# A helical minibinder for the C-terminal domain of an RNA polymerase II-associated protein 3-like protein

The starting design is an 85-residue minibinder that lays its second and third helices against the target, an RNA-polymerase II-associated protein 3-like C-terminal domain-containing protein from Strongyloidea. All structures and outcomes here are computed, and none has been tested experimentally.

Target sequence: MEAQSSEDAAVPNEVTQFRVPTTLRQFSKDYRELERLPPENFAKYFLSIPTTIYSSLFGELMETEMVSRLIRGLIKLLESSSVTAAEVSECLLHLADVPRFELLVMFLGDDEKKDLASICLHLTESDAVFIREKYHLEDE

Starting design: GPEAIVARARRVAAAGAERGDPDGVIEHVDASIRVLDKELLAAMKRLHALRRSGDGDREEERRLERRVAYLAPLVKVLLRLLRDA

Folding the sequences together gives this model.
């Protein structure tokens, strides 16, 4: 009676290869998979995207739910020291260049604002001031 | 108006899915979102300004609240069409 090798069956679920997206369609396709994984996976993927292409890459696709997921993932990565404060600052500041950003921010709820305030505690005071302003955290 | 924009976007998405033309769908739906987002953002900004000023114009505040409640679900439909393209 041969025993099954269960070790091989356990590995594939955590290894999904994501390349830096070059099109809105690729980003959307990747997001469908990433939204089924822990939020830190999406945050890591998102941080791989050059900040200079955010506005052209996303077009009108960005939703508040995606921003919420990014924020949740970024906190986790900061707490585990998996990313630097500078990387997070760069991401959040350039996200403000996305065409829908102003609208997205107006729909952020209390949970997202609390999470952003927590992120700001890891950042330089200069960056934290800009992020609080852009994301309307002063209205709490 | 906003409902006609969404109805047209649904037709474009359906036709594009049948033809295998996702780029055409994305282009059209992006444009539709931009139109409704402009209206939605304008309503949200005016509503926010009214609430902060303490003006007490409850008729206008309620009108703007209804406008937001009307537009937001329509934008959600368009966003879904974009994600599914």
């Amino acid at each position: 009676m041969e025993a099954q090798s269960s070790e091989d069956a356990a590995v594939p679920n955590e290894v999904t290869q994501f390349r830096v997206p070059t099109t809105l369609r690729q980003f959307s396709k990747d997001y469908r998979e990433l939204e089924r994984l822990p939020p830190e996976n999406f945050a890591k993927y998102f941080l791989s995207i050059p900040t200079t292409i955010y506005s052209s890459l996303f077009g009108e696709l960005m939703e508040t739910e995606m921003v919420s997921r990014l924020i949740r993932g970024l906190i986790k990565l900061l707490e585990s020291s998996s990313v630097t404060a500078a990387e997070v600052s760069e991401c959040l500041l350039h996200l403000a260049d996305v065409p829908r950003f102003e609208l997205l921010v107006m729909f952020l709820g209390d949970d997202e604002k609390k999470d952003l305030a927590s992120i700001c505690l890891h950042l330089t005071e200069s960056d934290a001031v800009f992020i609080r302003e852009k994301y309307h955290l002063e209205d709490e | 108006g906003p409902e006609a924009i969404v109805a047209r976007a649904r037709r474009v998405a359906a036709a594009g899915a049948e033809r295998g033309d996702p780029d055409g769908v994305i282009e059209h739906v992006d444009a539709s979102i931009r139109v409704l987002d402009k209206e939605l953002l304008a309503a949200m900004k005016r509503l926010h300004a009214l609430r902060r000023s303490g003006d007490g114009d409850r008729e206008e505040e309620r009108r703007l609240e209804r406008r937001v409640a009307y537009l937001a679900p329509l934008v959600k439909v368009l966003l879904r069409l974009l994600r599914d393209a």

Helix 2 of the binder runs from the target's Leu24 and Arg25, past its Glu60 loop and Arg100, to a hydrophobic patch formed by Leu103, Met106 and Phe107. Helix 3 rests against the target's Leu61 and Glu63 and ends near its Tyr31 and Glu35. Each design is compared with the parent sequence, the best one so far.

## The charged contacts

D37E is predicted to destabilize the complex. The binder's Asp37 forms a salt bridge with target Arg100 and touches Leu103, though it lies near the like-charged Glu60. Glutamate keeps both favorable contacts and escapes Glu60, but the pose shifts, and binder Pro22 and Ile26 lose target Arg25 and Leu24, respectively. The extra methylene may push the helix out of place.

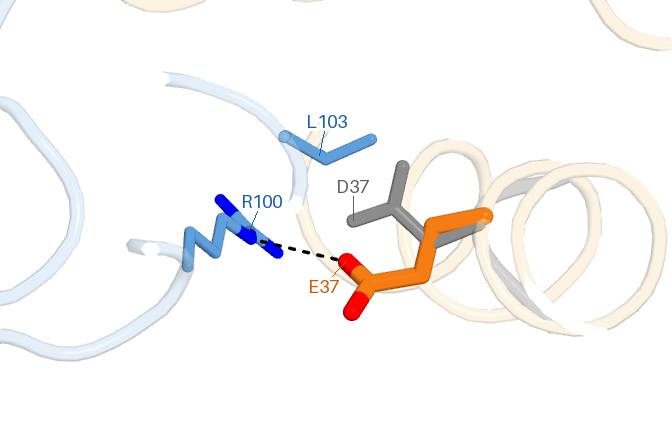
D37E (old side chain gray, new orange) beside target Arg100 and Leu103 (blue), with the old binder laid onto the new pose. The close-ups each come from a single predicted structure, whose polar contacts are dashed; the text follows the consensus of the predictions, so the two can differ.

With V29T and K45R together, the modelled interface improves, and both are carried forward. Binder position 29 has no lasting target contact as valine or threonine. Arg45 keeps the salt bridge that lysine made to target Glu102, with less packing around it. The contacts do not explain the gain or show which substitution supplies it.

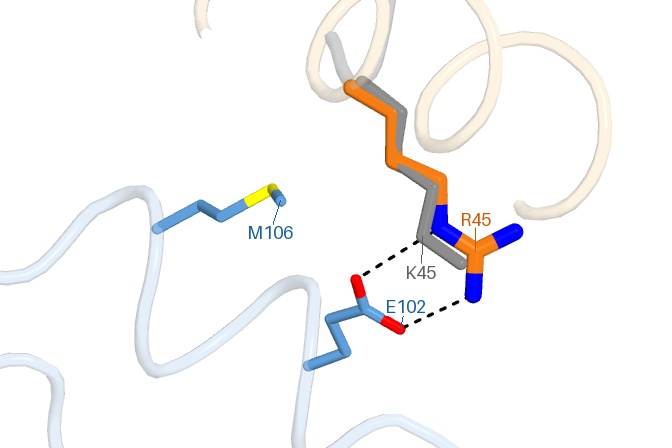
K45R with target Glu102 and Met106.

Combining R34E and R83L is expected to reduce affinity. Binder Glu34 replaces a salt bridge to target Glu60 with a like-charge approach. Leu83 still lies against the target's Tyr31 and Leu61 but cannot pair with its Glu35 and Glu63, although binder Arg80 picks up Glu35. Either loss of positive charge could hurt on this acidic surface.

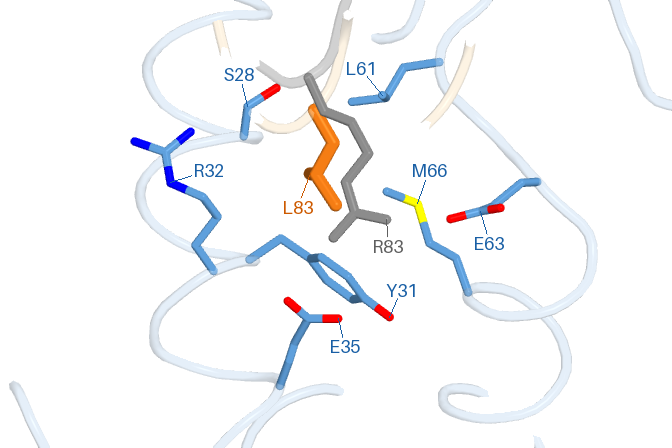
R83L among target Ser28, Tyr31, Arg32, Glu35, Leu61, Glu63 and Met66.

D37F is predicted to destabilize the complex severely, leaving no reliable binding mode. Phenylalanine cannot replace the binder aspartate's salt bridge to target Arg100, and it is much bulkier. Taken with D37E, this suggests that the site suits a short acid.

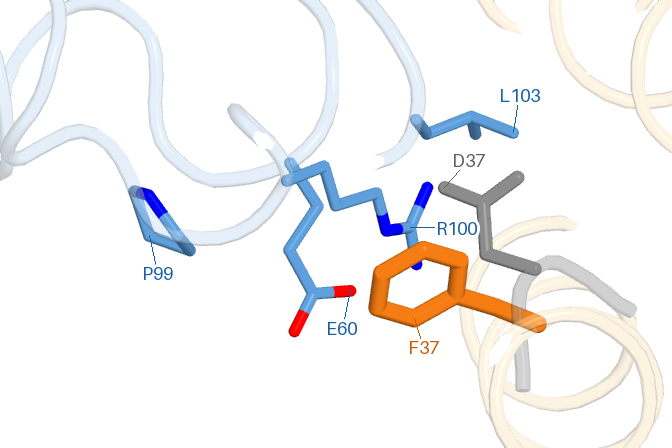
D37F near target Glu60, Pro99, Arg100 and Leu103.

## Helix 3 and the hydrophobic patch

The V75S design has a far poorer modelled interface. Binder Val75 only grazes target Arg100, whereas serine hydrogen-bonds to it. Elsewhere, binder Asp37 loses its packing against Arg100, and binder Arg83 loses target Met66. Valine may help seat the binder's helices in a way that a new hydrogen bond cannot make up for.

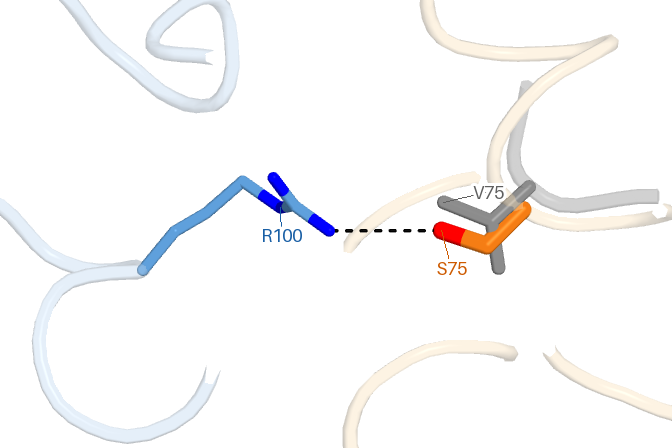
V75S beside target Arg100.

K76Y with L82R is expected to reduce affinity sharply. Tyrosine at binder position 76 gives up lysine's salt bridge to target Glu63 and finds no stable partner. Arg82 still touches the target's Leu24 and Leu61, but brings a charge to those nonpolar side chains. Binder Asp30 also loses its hydrogen bond to the backbone of target Glu60. Either substitution could be responsible.

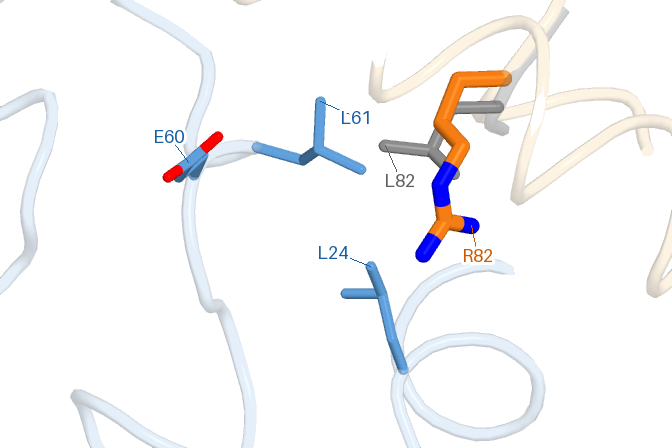
L82R with target Leu24, Glu60 and Leu61.

When L40M and A85D are introduced, the modelled interface deteriorates greatly. Binder Met40 touches target Leu103 and Phe107 just as leucine does. At the binder's C-terminus, Asp85 lacks alanine's backbone hydrogen bond to target Arg25 and merely brushes Arg32. Binder Asp30, Leu79 and Leu82 each lose a contact too, so the disturbance is widespread and cannot be assigned to one substitution.

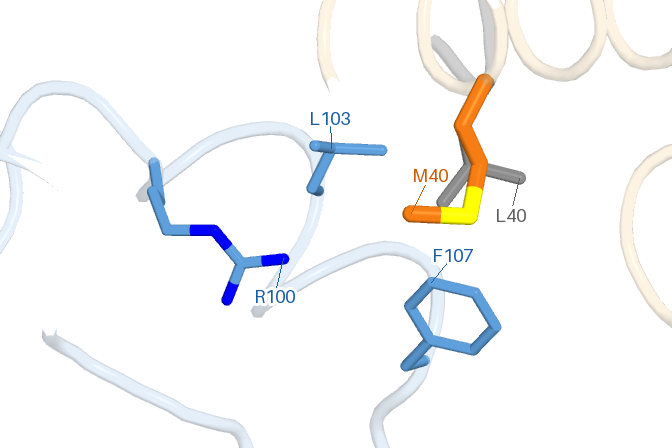
L40M against target Arg100, Leu103 and Phe107.

L41F plus L79F is predicted to destabilize the complex strongly, and the binder can no longer be placed with confidence. In the parent sequence, Leu41 fits against target Glu102, Leu103 and Met106, and Leu79 against target Glu63 and Arg100. An aromatic ring may be too large for one or both spaces.

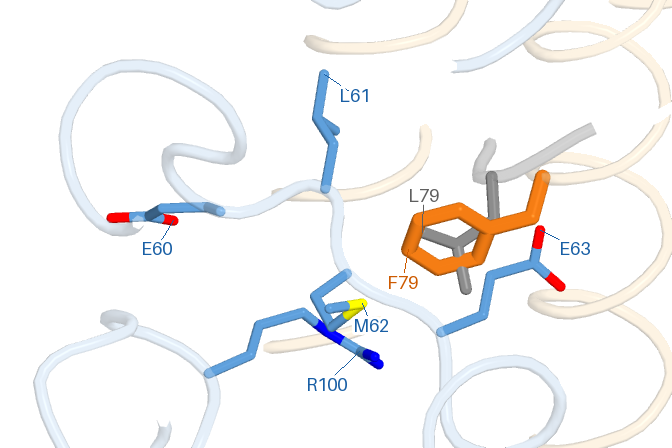
L79F near target Glu60, Leu61, Met62, Glu63 and Arg100.

L79N is expected to enhance affinity, and it joins the parent sequence. Like leucine, the binder's Asn79 rests against target Glu63, but it turns a packing contact with Arg100 into a hydrogen bond. A compact amide plausibly suits a spot flanked by charged side chains.

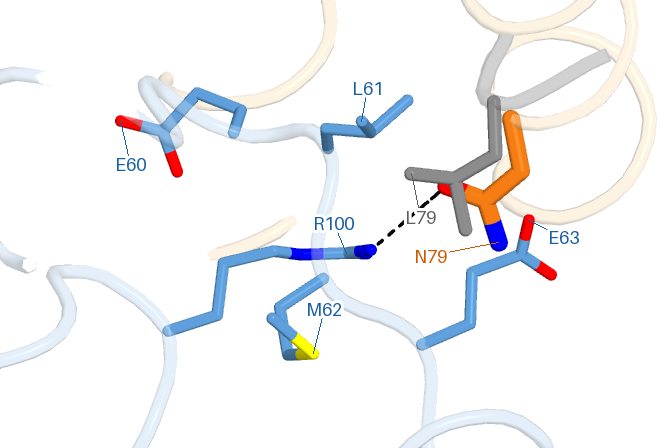
L79N with target Glu60, Leu61, Met62, Glu63 and Arg100.

## Along helix 2

I26W causes a large deterioration of the modelled interface, with no trustworthy pose remaining. The binder's Ile26 nestles against target Leu24 and Arg25, and the much larger indole probably cannot fit in its place.

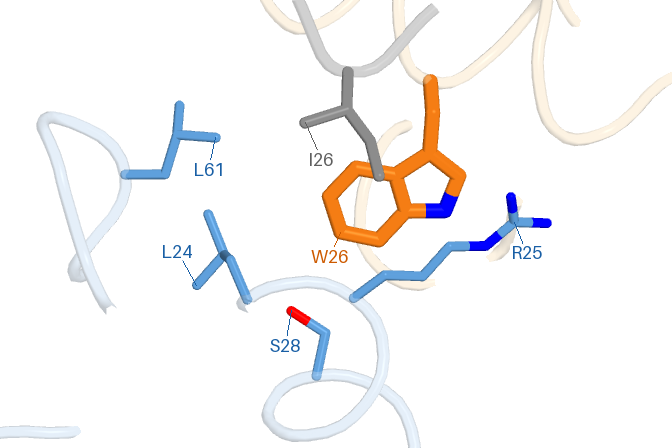
I26W near target Leu24, Arg25, Ser28 and Leu61.

For R45F, the prediction is a heavily destabilized complex whose arrangement is uncertain. Binder Arg45 pairs with target Glu102 and, in this comparison, touches Met106. Phenylalanine removes the charge and puts a rigid ring beside the glutamate, which may be hard to accommodate.

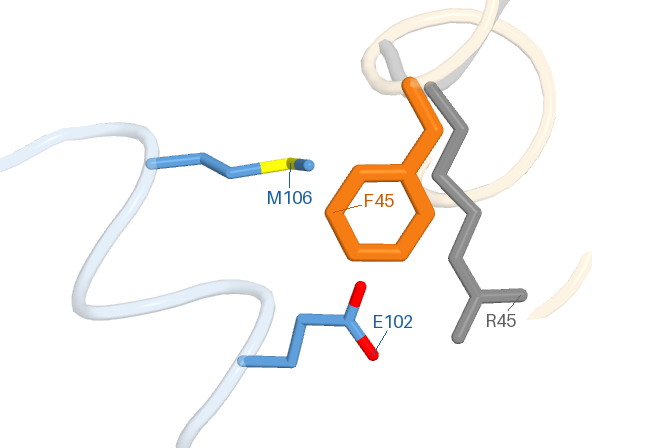
R45F by target Glu102 and Met106, with the variant laid onto the earlier design's pose.

Pairing I26Q with L40H is expected to reduce affinity drastically, and again no dependable pose emerges. Binder Ile26 covers target Leu24 and Arg25, while Leu40 covers target Leu103 and Phe107. Both substitutions put polar groups into largely nonpolar contacts, a likely cost, though their effects cannot be separated.

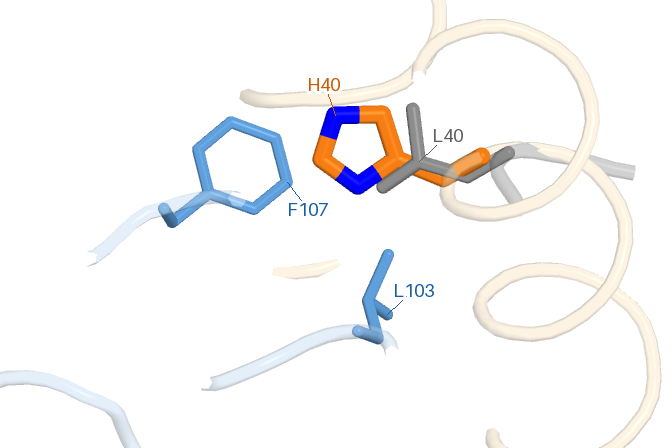
L40H by target Leu103 and Phe107, with the variant laid onto the earlier design's pose.

D30Q is predicted to stabilize the complex and is kept. Binder Gln30 lies against target Glu60 and hydrogen-bonds to its backbone, as aspartate does. Since the contacts are unchanged, the benefit may come from removing a negative charge next to that glutamate.

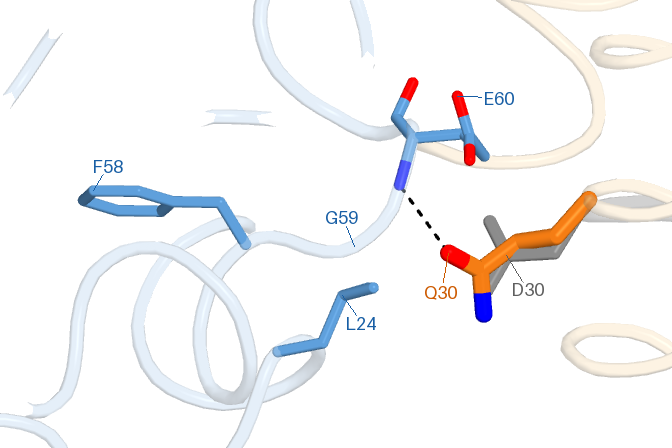
D30Q with target Leu24, Phe58, Gly59 and Glu60.

R45G leaves the modelled interface about as good as before, so the parent sequence retains arginine. Binder Gly45 loses the salt bridge to target Glu102 and scarcely reaches Met106. That bridge therefore seems dispensable, and the trouble with R45F more likely comes from the ring than from the missing charge.

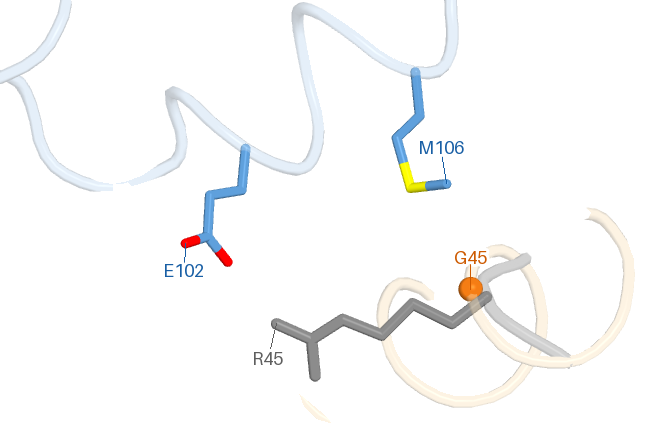
R45G beside target Glu102 and Met106.

## Around the target's Leu24 and Glu60 loop

Together, I26N and R83K are expected to reduce affinity. Binder Asn26 makes only faint contact with target Leu24 and Arg25. Lys83 keeps the backbone hydrogen bonds to target Ser28 and Arg32 and the salt bridge to Glu63, but loses Glu35, Glu65, Tyr31 and Met66. Arginine's broad guanidinium appears better able to span this site, although either substitution may account for the decline.

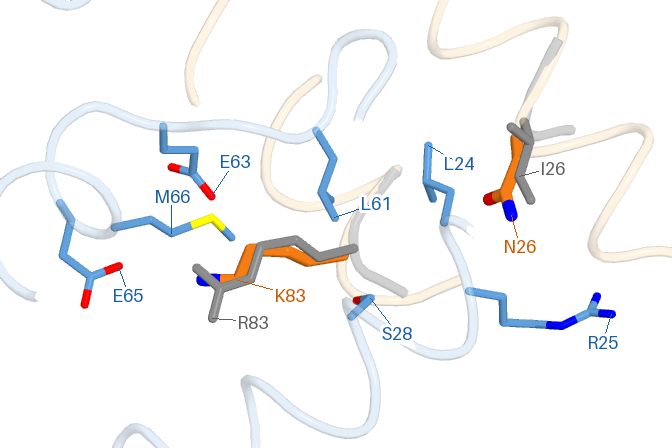
R83K and I26N with target Leu24, Arg25, Ser28, Leu61, Glu63, Glu65 and Met66.

The modelled interface deteriorates steeply with L82E. Binder Leu82 lies against target Glu60 and Leu61. Glutamate touches target Leu24 and Leu61 and hydrogen-bonds to the Leu61 backbone, but binder Gln30 and Arg83 lose their hydrogen bonds to target Glu60 and Ser28, respectively. As with arginine here, a charge seems poorly suited to sitting among leucines.

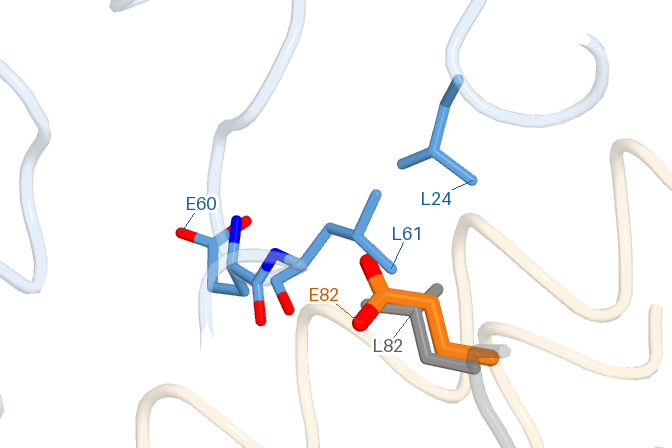
L82E with target Leu24, Glu60 and Leu61.

R34N makes little difference to predicted affinity and is not carried forward. Binder Asn34 trades arginine's salt bridge with target Glu60 for a hydrogen bond to the same residue. A neutral polar partner appears to be enough here.

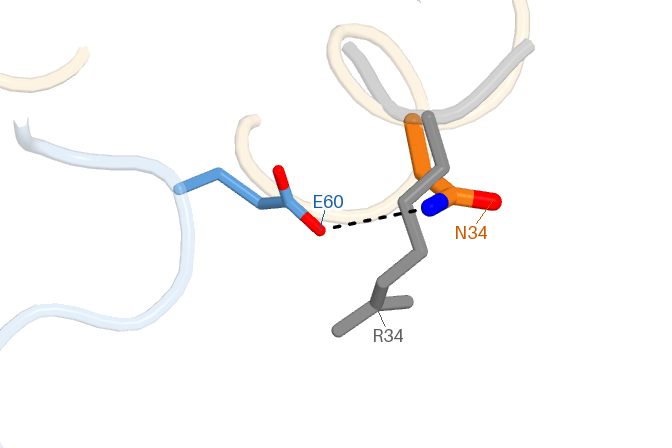
R34N beside target Glu60.

H48M with N79L leaves the predicted stability of the complex essentially unchanged, and the parent sequence stands. Binder Met48 reaches target Met106, which histidine does not reliably contact in the parent sequence. Leu79 returns to packing against target Glu63 and Arg100 without the hydrogen bond. A gain at 48 may offset a loss at 79, but methionine is not tested alone.

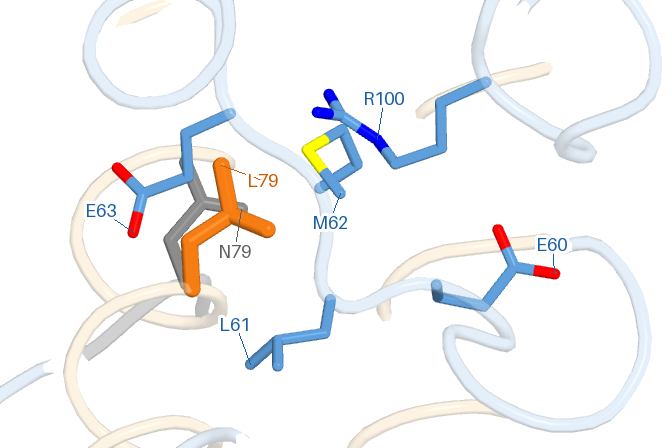
N79L with target Glu60, Leu61, Met62, Glu63 and Arg100.

## The whole interface

The best design carries V29T, D30Q, K45R and L79N. Its interface is confidently modelled and is predicted to be far better than that of the starting design.

Final sequence: GPEAIVARARRVAAAGAERGDPDGVIEHTQASIRVLDKELLAAMRRLHALRRSGDGDREEERRLERRVAYLAPLVKVLNRLLRDA

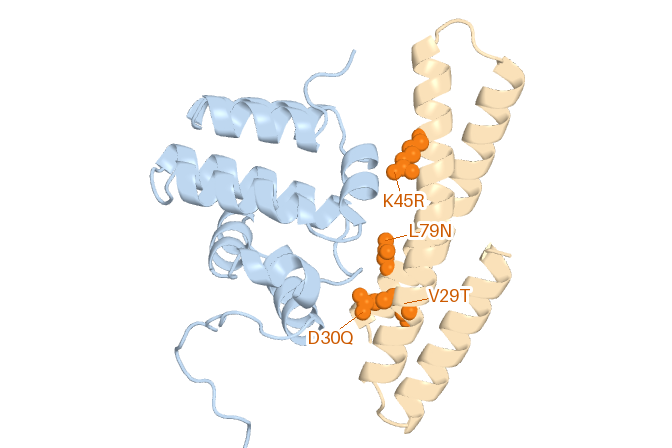
The final complex, with the target pale blue, the binder pale orange and the side chains that differ from the start as orange spheres.

The predictions favor a binder with aliphatic side chains on the target's nonpolar surfaces: Ile26 against target Leu24 and Arg25, Leu82 against target Leu61, and Leu40, Leu41 and Met44 over the target's Leu103, Met106 and Phe107 patch. Binder Val75 is also worth keeping despite its slight contact.

Between these surfaces, the predictions favor well-fitted polar groups. The target's Arg100 is best met by a short acid at binder position 37 and a small amide at 79. Its Glu60 suits a neutral amide at binder position 30 and arginine or asparagine at 34. Arginine at binder position 83 reaches the target's Glu35, Glu63 and Glu65, whereas position 45 can do without its salt bridge.

The substitutions to avoid in these models are aromatic rings at binder positions 26, 37 and 45, a longer acid at 37, serine at 75 and a charge at 82. Polar residues at 26 and 40, rings at 41 and 79, and replacements for Arg83 also look unfavorable, though that evidence comes only from paired substitutions.